# Fitting a nanobody to acylphosphatase

The surface this nanobody comes to cover on acylphosphatase is mostly helical, with acidic and polar side chains surrounding a few hydrophobic ones. All structures and binding effects described here are computed predictions, not laboratory measurements.

Target sequence: MKRKRLTIHGRVQGVGFRAAAKQKADYLGICGWVKNQPDGTVLMEAEGEETVLNTFVDEISKGPTPFSSIRHIDQEDREDSKQHNKFKVIH

Starting nanobody: QVQLVESGGGLVQAGGSLRLSCAASGNISRILAVGWYRQTPGSQRELVATILARDGRYAGNTNYVDSVKGRFTISGDNAKNTVYLQMSSLKPEDTAVYYCNLVGYRRGSTRISSYWGQGTQVTVSS

In silico complex, binder last:
Amino acid sequence: MKRKRLTIHGRVQGVGFRAAAKQKADYLGICGWVKNQPDGTVLMEAEGEETVLNTFVDEISKGPTPFSSIRHIDQEDREDSKQHNKFKVIH
Amino acid sequence: QVQLVESGGGLVQAGGSLRLSCAASGNISRILAVGWYRQTPGSQRELVATILARDGRYAGNTNYVDSVKGRFTISGDNAKNTVYLQMSSLKPEDTAVYYCNLVGYRRGSTRISSYWGQGTQVTVSS
């Protein structure tokens, strides 16, 4: 199990990003959460098996919806265990 | 039980090509992704390439580490339950043990499982 904290920059709010991220996370068995930030970015924590987690991040970086546009993702590997049990959209 | 068998490694001159194979067998019901990793002595494994399975088939998106883009291709054969890594324009720095990793669900389980092969040596001489 690996855990990443992601800050996602671009046209990522109001474009279905969080819902699409949840759909993909649920398919890949990724746990964690995603929320909009006041500065227009999306903050996300994702936890899963290394191969599917890396695939999830790559898929997100390509834009999970036709209306989203990813400019940049800041990634941080996290070492402490959170043991999330589902992927949640936070409002 | 799930077994992964890698094959296709060996010694090749720089500029040459190899195709690695990862054959999966056993009690796995849904494959989510297959990844190729490589490792040199004293280092951690690094991810080289991934292929997603969609609807249980190796037809999903592929992703590569920058150092192999344009040279390596990951693909799958659903009938043989086998994933390949076609390596072209090989360089000495590609020398490593290559490991196959399969992520999926076991039959009758909602829990994701991860499986590793034994590895196959690739040696690229100058």

Residues are numbered sequentially along each chain, without an antibody numbering scheme. CDR1, CDR2 and CDR3 are the nanobody's variable loops. Each step makes replacements in the template, the leading design at that point, and is compared with it. The first template is the starting nanobody, which has no reliable placement on the target.

## Step 1: position 103

Problem: What does changing valine 103 to arginine in the binder's CDR3 do?

Solution: The modelled interaction gets weaker, so Val103 stays. A compact hydrophobic side chain becomes long and charged, but neither version docks reliably, leaving no contacts to explain the loss.

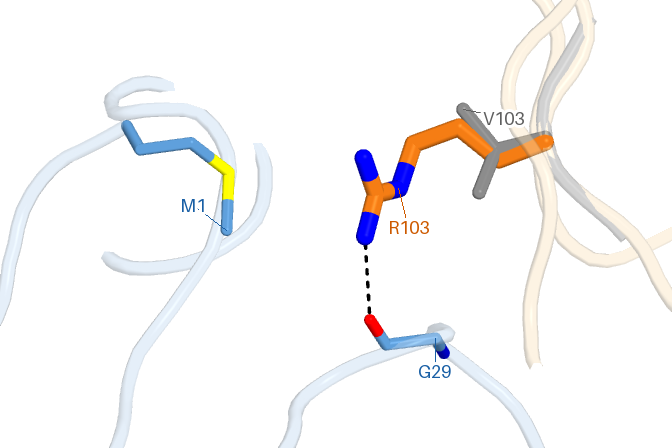
Valine 103 to arginine near target Met1 and Gly29, with the old binder laid onto the new pose; in close-ups the old side chain is gray, the new one orange and the target's residues blue. Here and below, any dashes link polar atoms that lie close in one sampled model; the text follows the consensus of the predictions, so the two can differ.

## Step 2: position 105

Problem: How does the binder fare with tyrosine 105 to phenylalanine in CDR3?

Solution: Predicted binding weakens, and the template stands. The ring loses a hydroxyl capable of hydrogen bonding, though with both placements uncertain, no lost partner can be named.

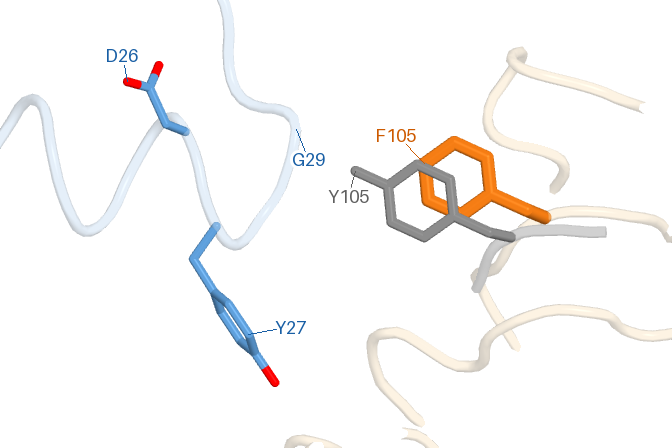
Tyrosine 105 to phenylalanine, with target Asp26, Tyr27 and Gly29.

## Step 3: positions 32 and 52

Problem: What follows from leucine 32 to tyrosine in the binder's CDR1, with leucine 52 to proline in CDR2?

Solution: The pair weakens the modelled interaction and is dropped. Tyrosine adds bulk and proline restricts the backbone, but the docking remains unsettled and neither can be singled out.

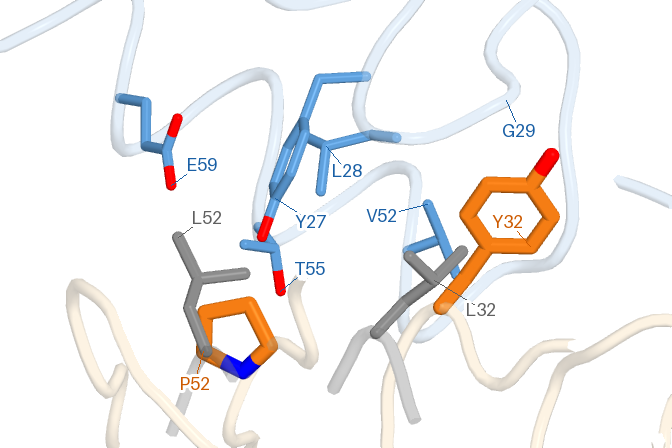
Leucine 32 to tyrosine and leucine 52 to proline, with target Tyr27, Leu28, Gly29, Val52, Thr55 and Glu59.

## Step 4: positions 112 and 114

Problem: What happens with isoleucine 112 to histidine and serine 114 to lysine, both in the binder's CDR3?

Solution: The modelled interaction is weaker, so neither is kept. Lysine might be expected to suit an acidic surface, yet this more polar loop still finds no dependable position.

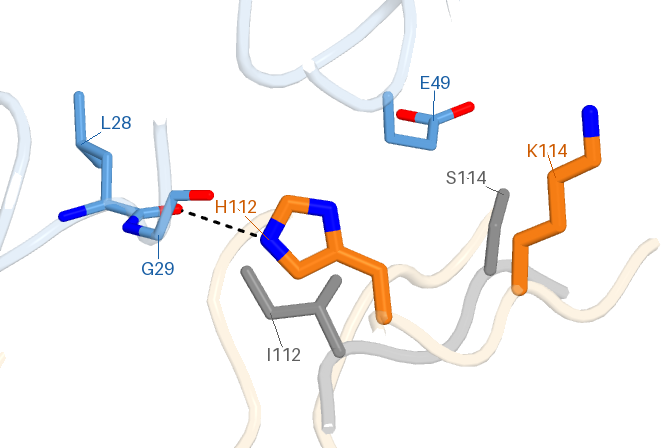
Isoleucine 112 to histidine and serine 114 to lysine, with target Leu28, Gly29 and Glu49.

## Step 5: position 35

Problem: What is the effect of glycine 35 to arginine at the end of the binder's CDR1?

Solution: Computed binding gets weaker, and Gly35 remains. A large side chain may be hard to fit where there was none, though no trustworthy contacts support that guess.

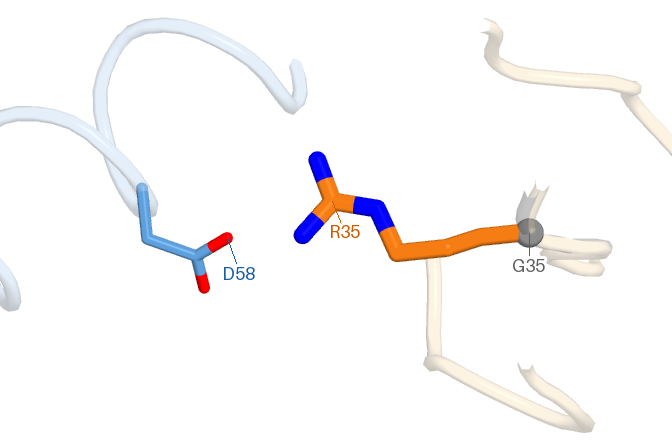
Glycine 35 to arginine near target Asp58, with the old binder laid onto the new pose.

## Step 6: positions 32 and 114

Problem: How do leucine 32 to valine in the binder's CDR1 and serine 114 to arginine in CDR3 work together?

Solution: They give a weaker modelled interaction and are discarded. One shortens a hydrophobic side chain and the other adds positive charge. With docking still doubtful, the cause is unknown.

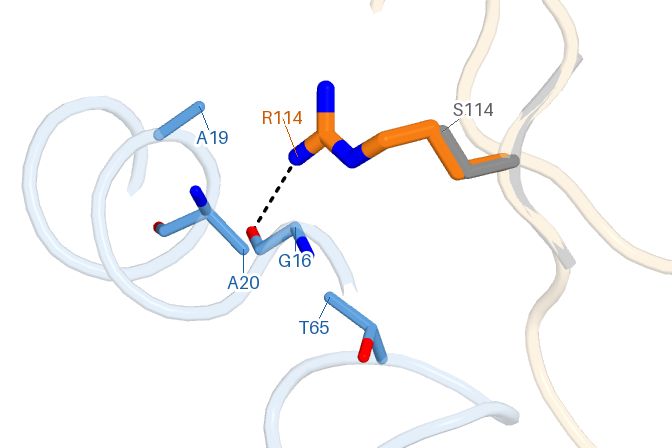
Serine 114 to arginine, with target Gly16, Ala19, Ala20 and Thr65.

## Step 7: position 32

Problem: What does leucine 32 to glutamate do in the binder's CDR1?

Solution: Predicted binding is weaker, so Leu32 stays. Negative charge is an unlikely match for an acidic patch, but the model cannot place either version well enough to show repulsion.

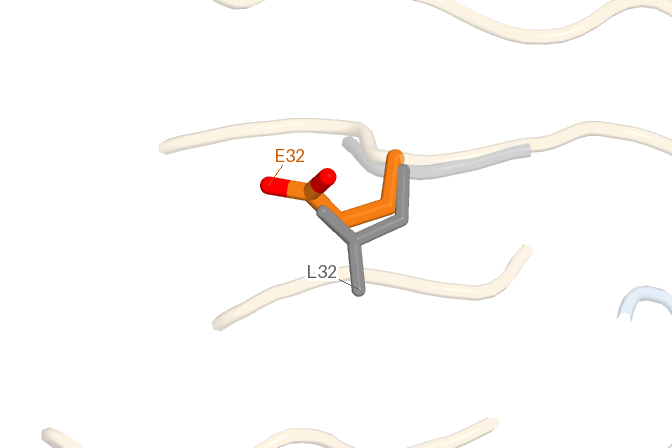
Leucine 32 to glutamate, with the old binder laid onto the new pose and no target residue close enough to draw.

## Step 8: positions 35 and 114

Problem: What comes of glycine 35 to phenylalanine in the binder's CDR1, with serine 114 to glycine in CDR3?

Solution: The modelled interaction weakens, and both are set aside. One loop gains a ring while the other loses a hydroxyl, and no definite interface emerges to separate their effects.

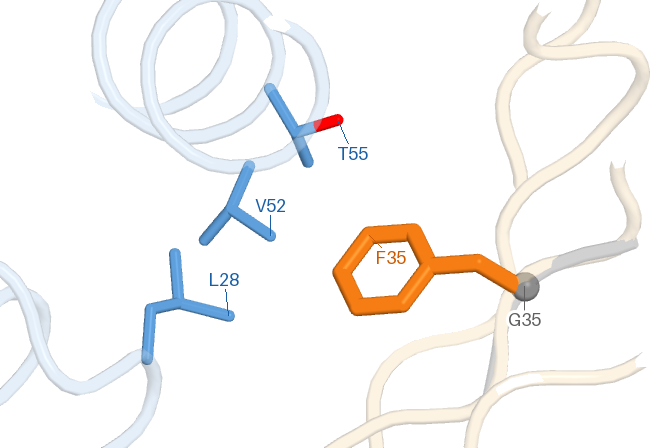
Glycine 35 to phenylalanine near target Leu28, Val52 and Thr55, with the old binder laid onto the new pose.

## Step 9: position 112

Problem: How does isoleucine 112 to arginine affect the binder's CDR3?

Solution: The predicted interaction gets weaker, and Ile112 is retained. Both polar replacements here accompany losses, which may reflect a preference for a hydrophobic side chain, although neither variant docks convincingly.

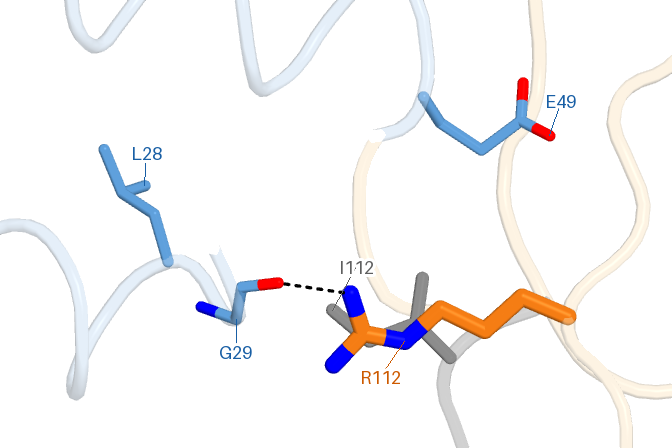
Isoleucine 112 to arginine, with target Leu28, Gly29 and Glu49.

## Step 10: position 32

Problem: What happens with leucine 32 to tryptophan in the binder's CDR1?

Solution: Modelled binding weakens, leaving the template as it is. The large ring offers more surface to bury, but the binder still has no settled position in which to use it.

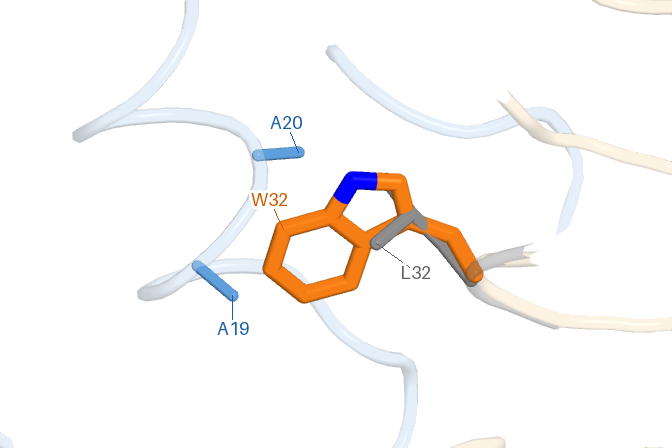
Leucine 32 to tryptophan near target Ala19 and Ala20, with the old binder laid onto the new pose.

## Step 11: positions 32 and 114

Problem: What about leucine 32 to phenylalanine in the binder's CDR1, with serine 114 to valine in CDR3?

Solution: A weaker modelled interaction results, and neither carries forward. Adding an aromatic ring and exchanging a hydroxyl for hydrophobic bulk leaves the placement uncertain, so contacts offer no explanation.

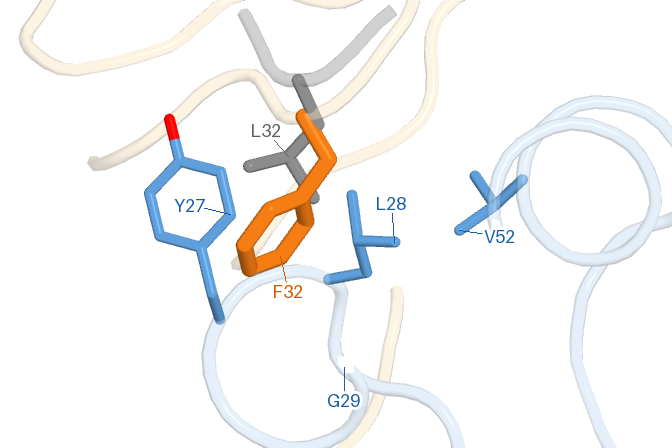
Leucine 32 to phenylalanine, with target Tyr27, Leu28, Gly29 and Val52.

## Step 12: positions 33 and 105

Problem: What follows from alanine 33 to valine in the binder's CDR1, with tyrosine 105 to arginine in CDR3?

Solution: The modelled interaction gets much stronger, and both enter the template. A previously unplaced binder now docks, with its Val33 resting against target Thr51 and Val52 and its Arg105 hydrogen bonding to the backbone of target Asp26.

Valine's methyl groups plausibly fill a small hydrophobic space, while arginine has the reach to donate a hydrogen bond to a backbone carbonyl. Because they arrive together, neither alone can take the credit.

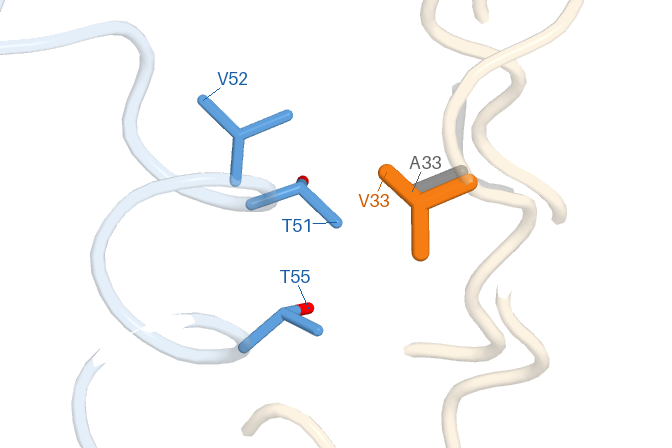
Alanine 33 to valine, with target Thr51, Val52 and Thr55.

## Step 13: positions 55 and 101

Problem: How does the binder respond to aspartate 55 to threonine in CDR2, with asparagine 101 to phenylalanine in CDR3?

Solution: Predicted binding becomes much weaker, and the pair is rejected. In the template, binder Asp55 only grazes target Tyr27, while binder Asn101 hydrogen bonds to target Thr51. The variant no longer docks reliably. Phenylalanine cannot make that bond, which makes it the likelier cause, though it is not tested alone.

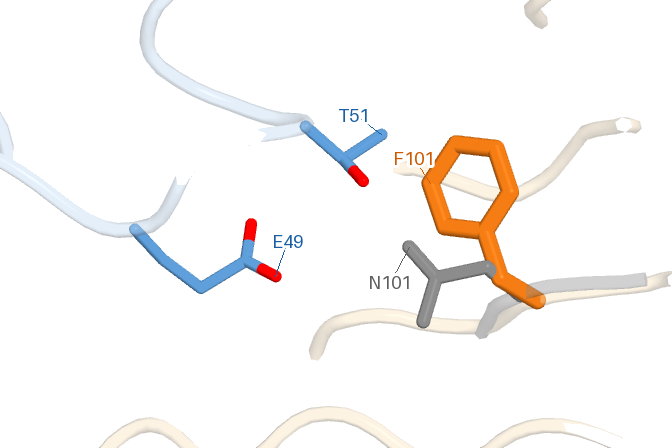
Asparagine 101 to phenylalanine near target Glu49 and Thr51, with the variant laid onto the earlier design's pose.

## Step 14: positions 107 and 114

Problem: What do arginine 107 to glycine and serine 114 to aspartate do in the binder's CDR3?

Solution: The modelled interaction weakens sharply, so the template is unchanged. Binder Arg107 has no lasting contact with the target, but Ser114 lies against target Glu49 and hydrogen bonds to it. The variant loses its defined placement. Aspartate would put like charges side by side, a plausible cause, although removing arginine also costs positive charge and may loosen the loop.

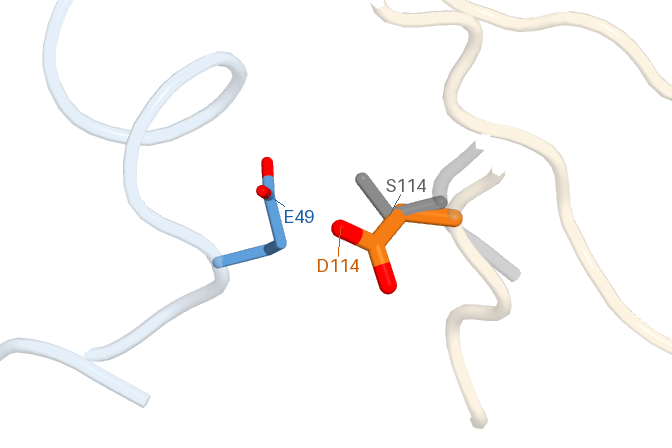
Serine 114 to aspartate, with target Glu49.

## Step 15: position 33

Problem: What is the effect of valine 33 to phenylalanine in the binder's CDR1?

Solution: Computed binding gets much weaker, and Val33 stays. Its contacts with target Thr51 and Val52 give way to uncertain docking. This single replacement suggests a size limit: the space accommodates valine but probably not an aromatic ring.

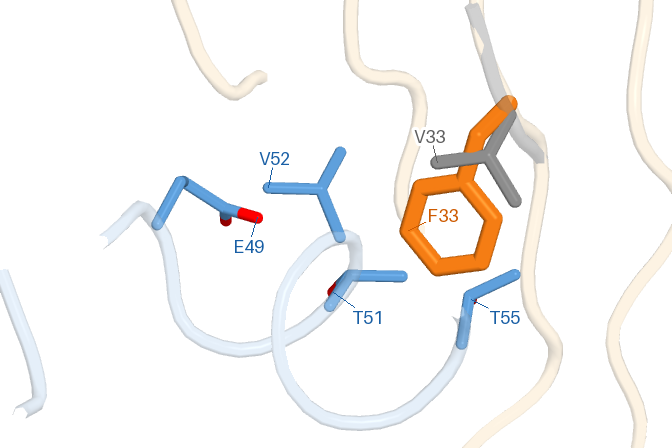
Valine 33 to phenylalanine near target Glu49, Thr51, Val52 and Thr55, with the variant laid onto the earlier design's pose.

## Step 16: position 30

Problem: What happens with arginine 30 to glycine in the binder's CDR1?

Solution: The modelled interaction gets stronger, and Gly30 joins the template. Arginine only brushes target Tyr27, and glycine makes no persistent contact, so contacts do not explain the gain. Perhaps a more flexible loop settles more easily.

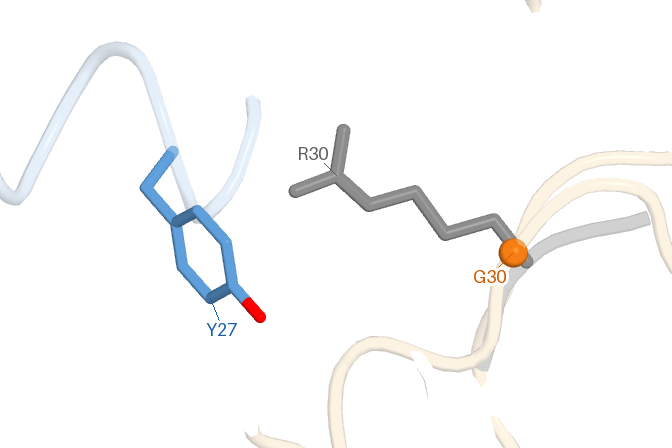
Arginine 30 to glycine, with target Tyr27.

## Step 17: positions 32 and 105

Problem: How does leucine 32 to valine in the binder's CDR1 combine with arginine 105 to proline in CDR3?

Solution: Predicted binding is far weaker, and both are discarded. In this template, binder Leu32 lightly touches target Tyr27 and Leu28, and binder Arg105 skims target Asp26 and Tyr27. Such faint contacts hardly explain why reliable docking disappears. Proline may distort the loop and cannot donate hydrogen bonds, but the shorter valine could also contribute.

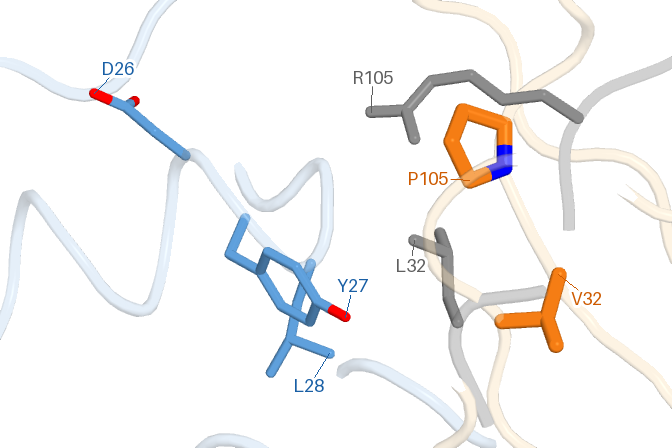
Arginine 105 to proline and leucine 32 to valine near target Asp26, Tyr27 and Leu28, with the variant laid onto the earlier design's pose.

## Step 18: positions 52 and 53

Problem: What comes of leucine 52 to isoleucine and alanine 53 to phenylalanine in the binder's CDR2?

Solution: Together they strengthen the modelled interaction, and the template takes both. Binder Ile52 sits against target Thr55 and Glu59, as leucine does, and binder Phe53 keeps alanine's backbone hydrogen bond to target Tyr27. Elsewhere, binder Val33 loses its contact with target Thr51. These contacts do not account for the gain, which might come from a subtle change in loop shape.

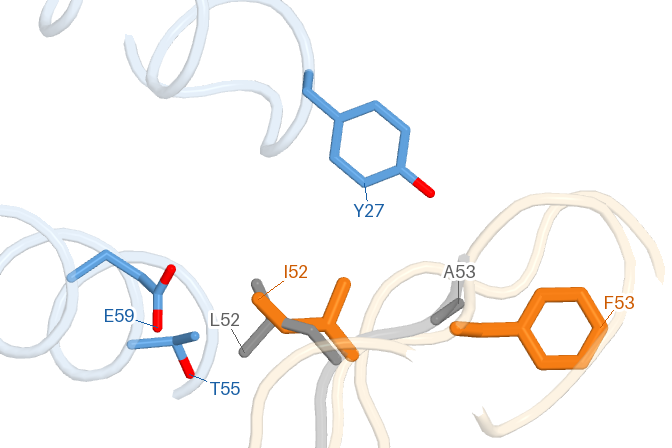
Leucine 52 to isoleucine and alanine 53 to phenylalanine, with target Tyr27, Thr55 and Glu59.

## Step 19: position 54

Problem: What does arginine 54 to lysine do in the binder's CDR2?

Solution: The modelled interaction is essentially unchanged, and Arg54 is kept. Both side chains are long and positive, and both only graze target Tyr27, so the exchange probably disturbs little.

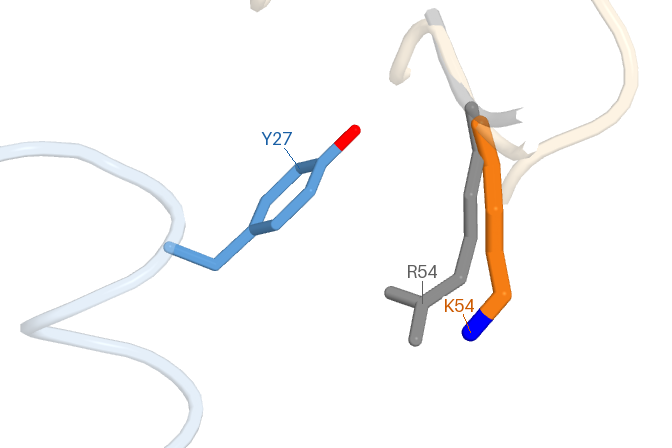
Arginine 54 to lysine, with target Tyr27.

## What this target wants from a binder

The best design overall comes from step 18. It carries arginine 30 to glycine, alanine 33 to valine, leucine 52 to isoleucine, alanine 53 to phenylalanine and tyrosine 105 to arginine. Its predicted binding is much stronger than the starting nanobody's, with moderate confidence in the interface.

Final nanobody: QVQLVESGGGLVQAGGSLRLSCAASGNISGILVVGWYRQTPGSQRELVATIIFRDGRYAGNTNYVDSVKGRFTISGDNAKNTVYLQMSSLKPEDTAVYYCNLVGRRRGSTRISSYWGQGTQVTVSS

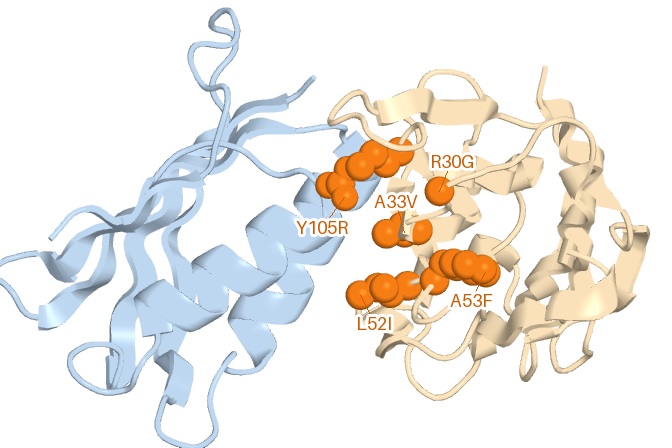
The whole final complex, with the target pale blue, the binder pale orange and side chains that differ from the start as orange spheres.

The predictions favor modestly sized hydrophobic side chains against the target's helical face. Binder Val33 meets target Val52, binder Val103 covers target Glu49, Thr51 and Val52, and binder Ile52 lies on target Thr55 and Glu59. Binder Ile112 rests against target Glu49.

Around these, the predictions favor hydrogen bonding. Binder Asn101 bonds to target Thr51, and binder Ser114 to target Glu49. Binder Arg105 reaches the backbone of target Asp26 and Tyr27, while the backbone of binder Phe53 also bonds to that tyrosine. At binder position 30, glycine is preferred to arginine.

The nanobody's framework contributes too, though no step tests it. Its Tyr37 hydrogen bonds to target Thr51, its Arg45 forms a salt bridge with target Glu50, and its Leu47 leans on target Asn54. Its Asn61, Thr62 and Asn63 form a polar contact strip along target Asp58, Glu59 and Lys62.

The clearest thing the predictions disfavor is an aromatic ring at binder position 33. Phenylalanine at 101, proline at 105 and aspartate at 114 also look best avoided, though each is tested only in a pair. Positive charge alone is no recipe for this acidic surface: the modelled interface favors it where the side chain can reach a specific partner.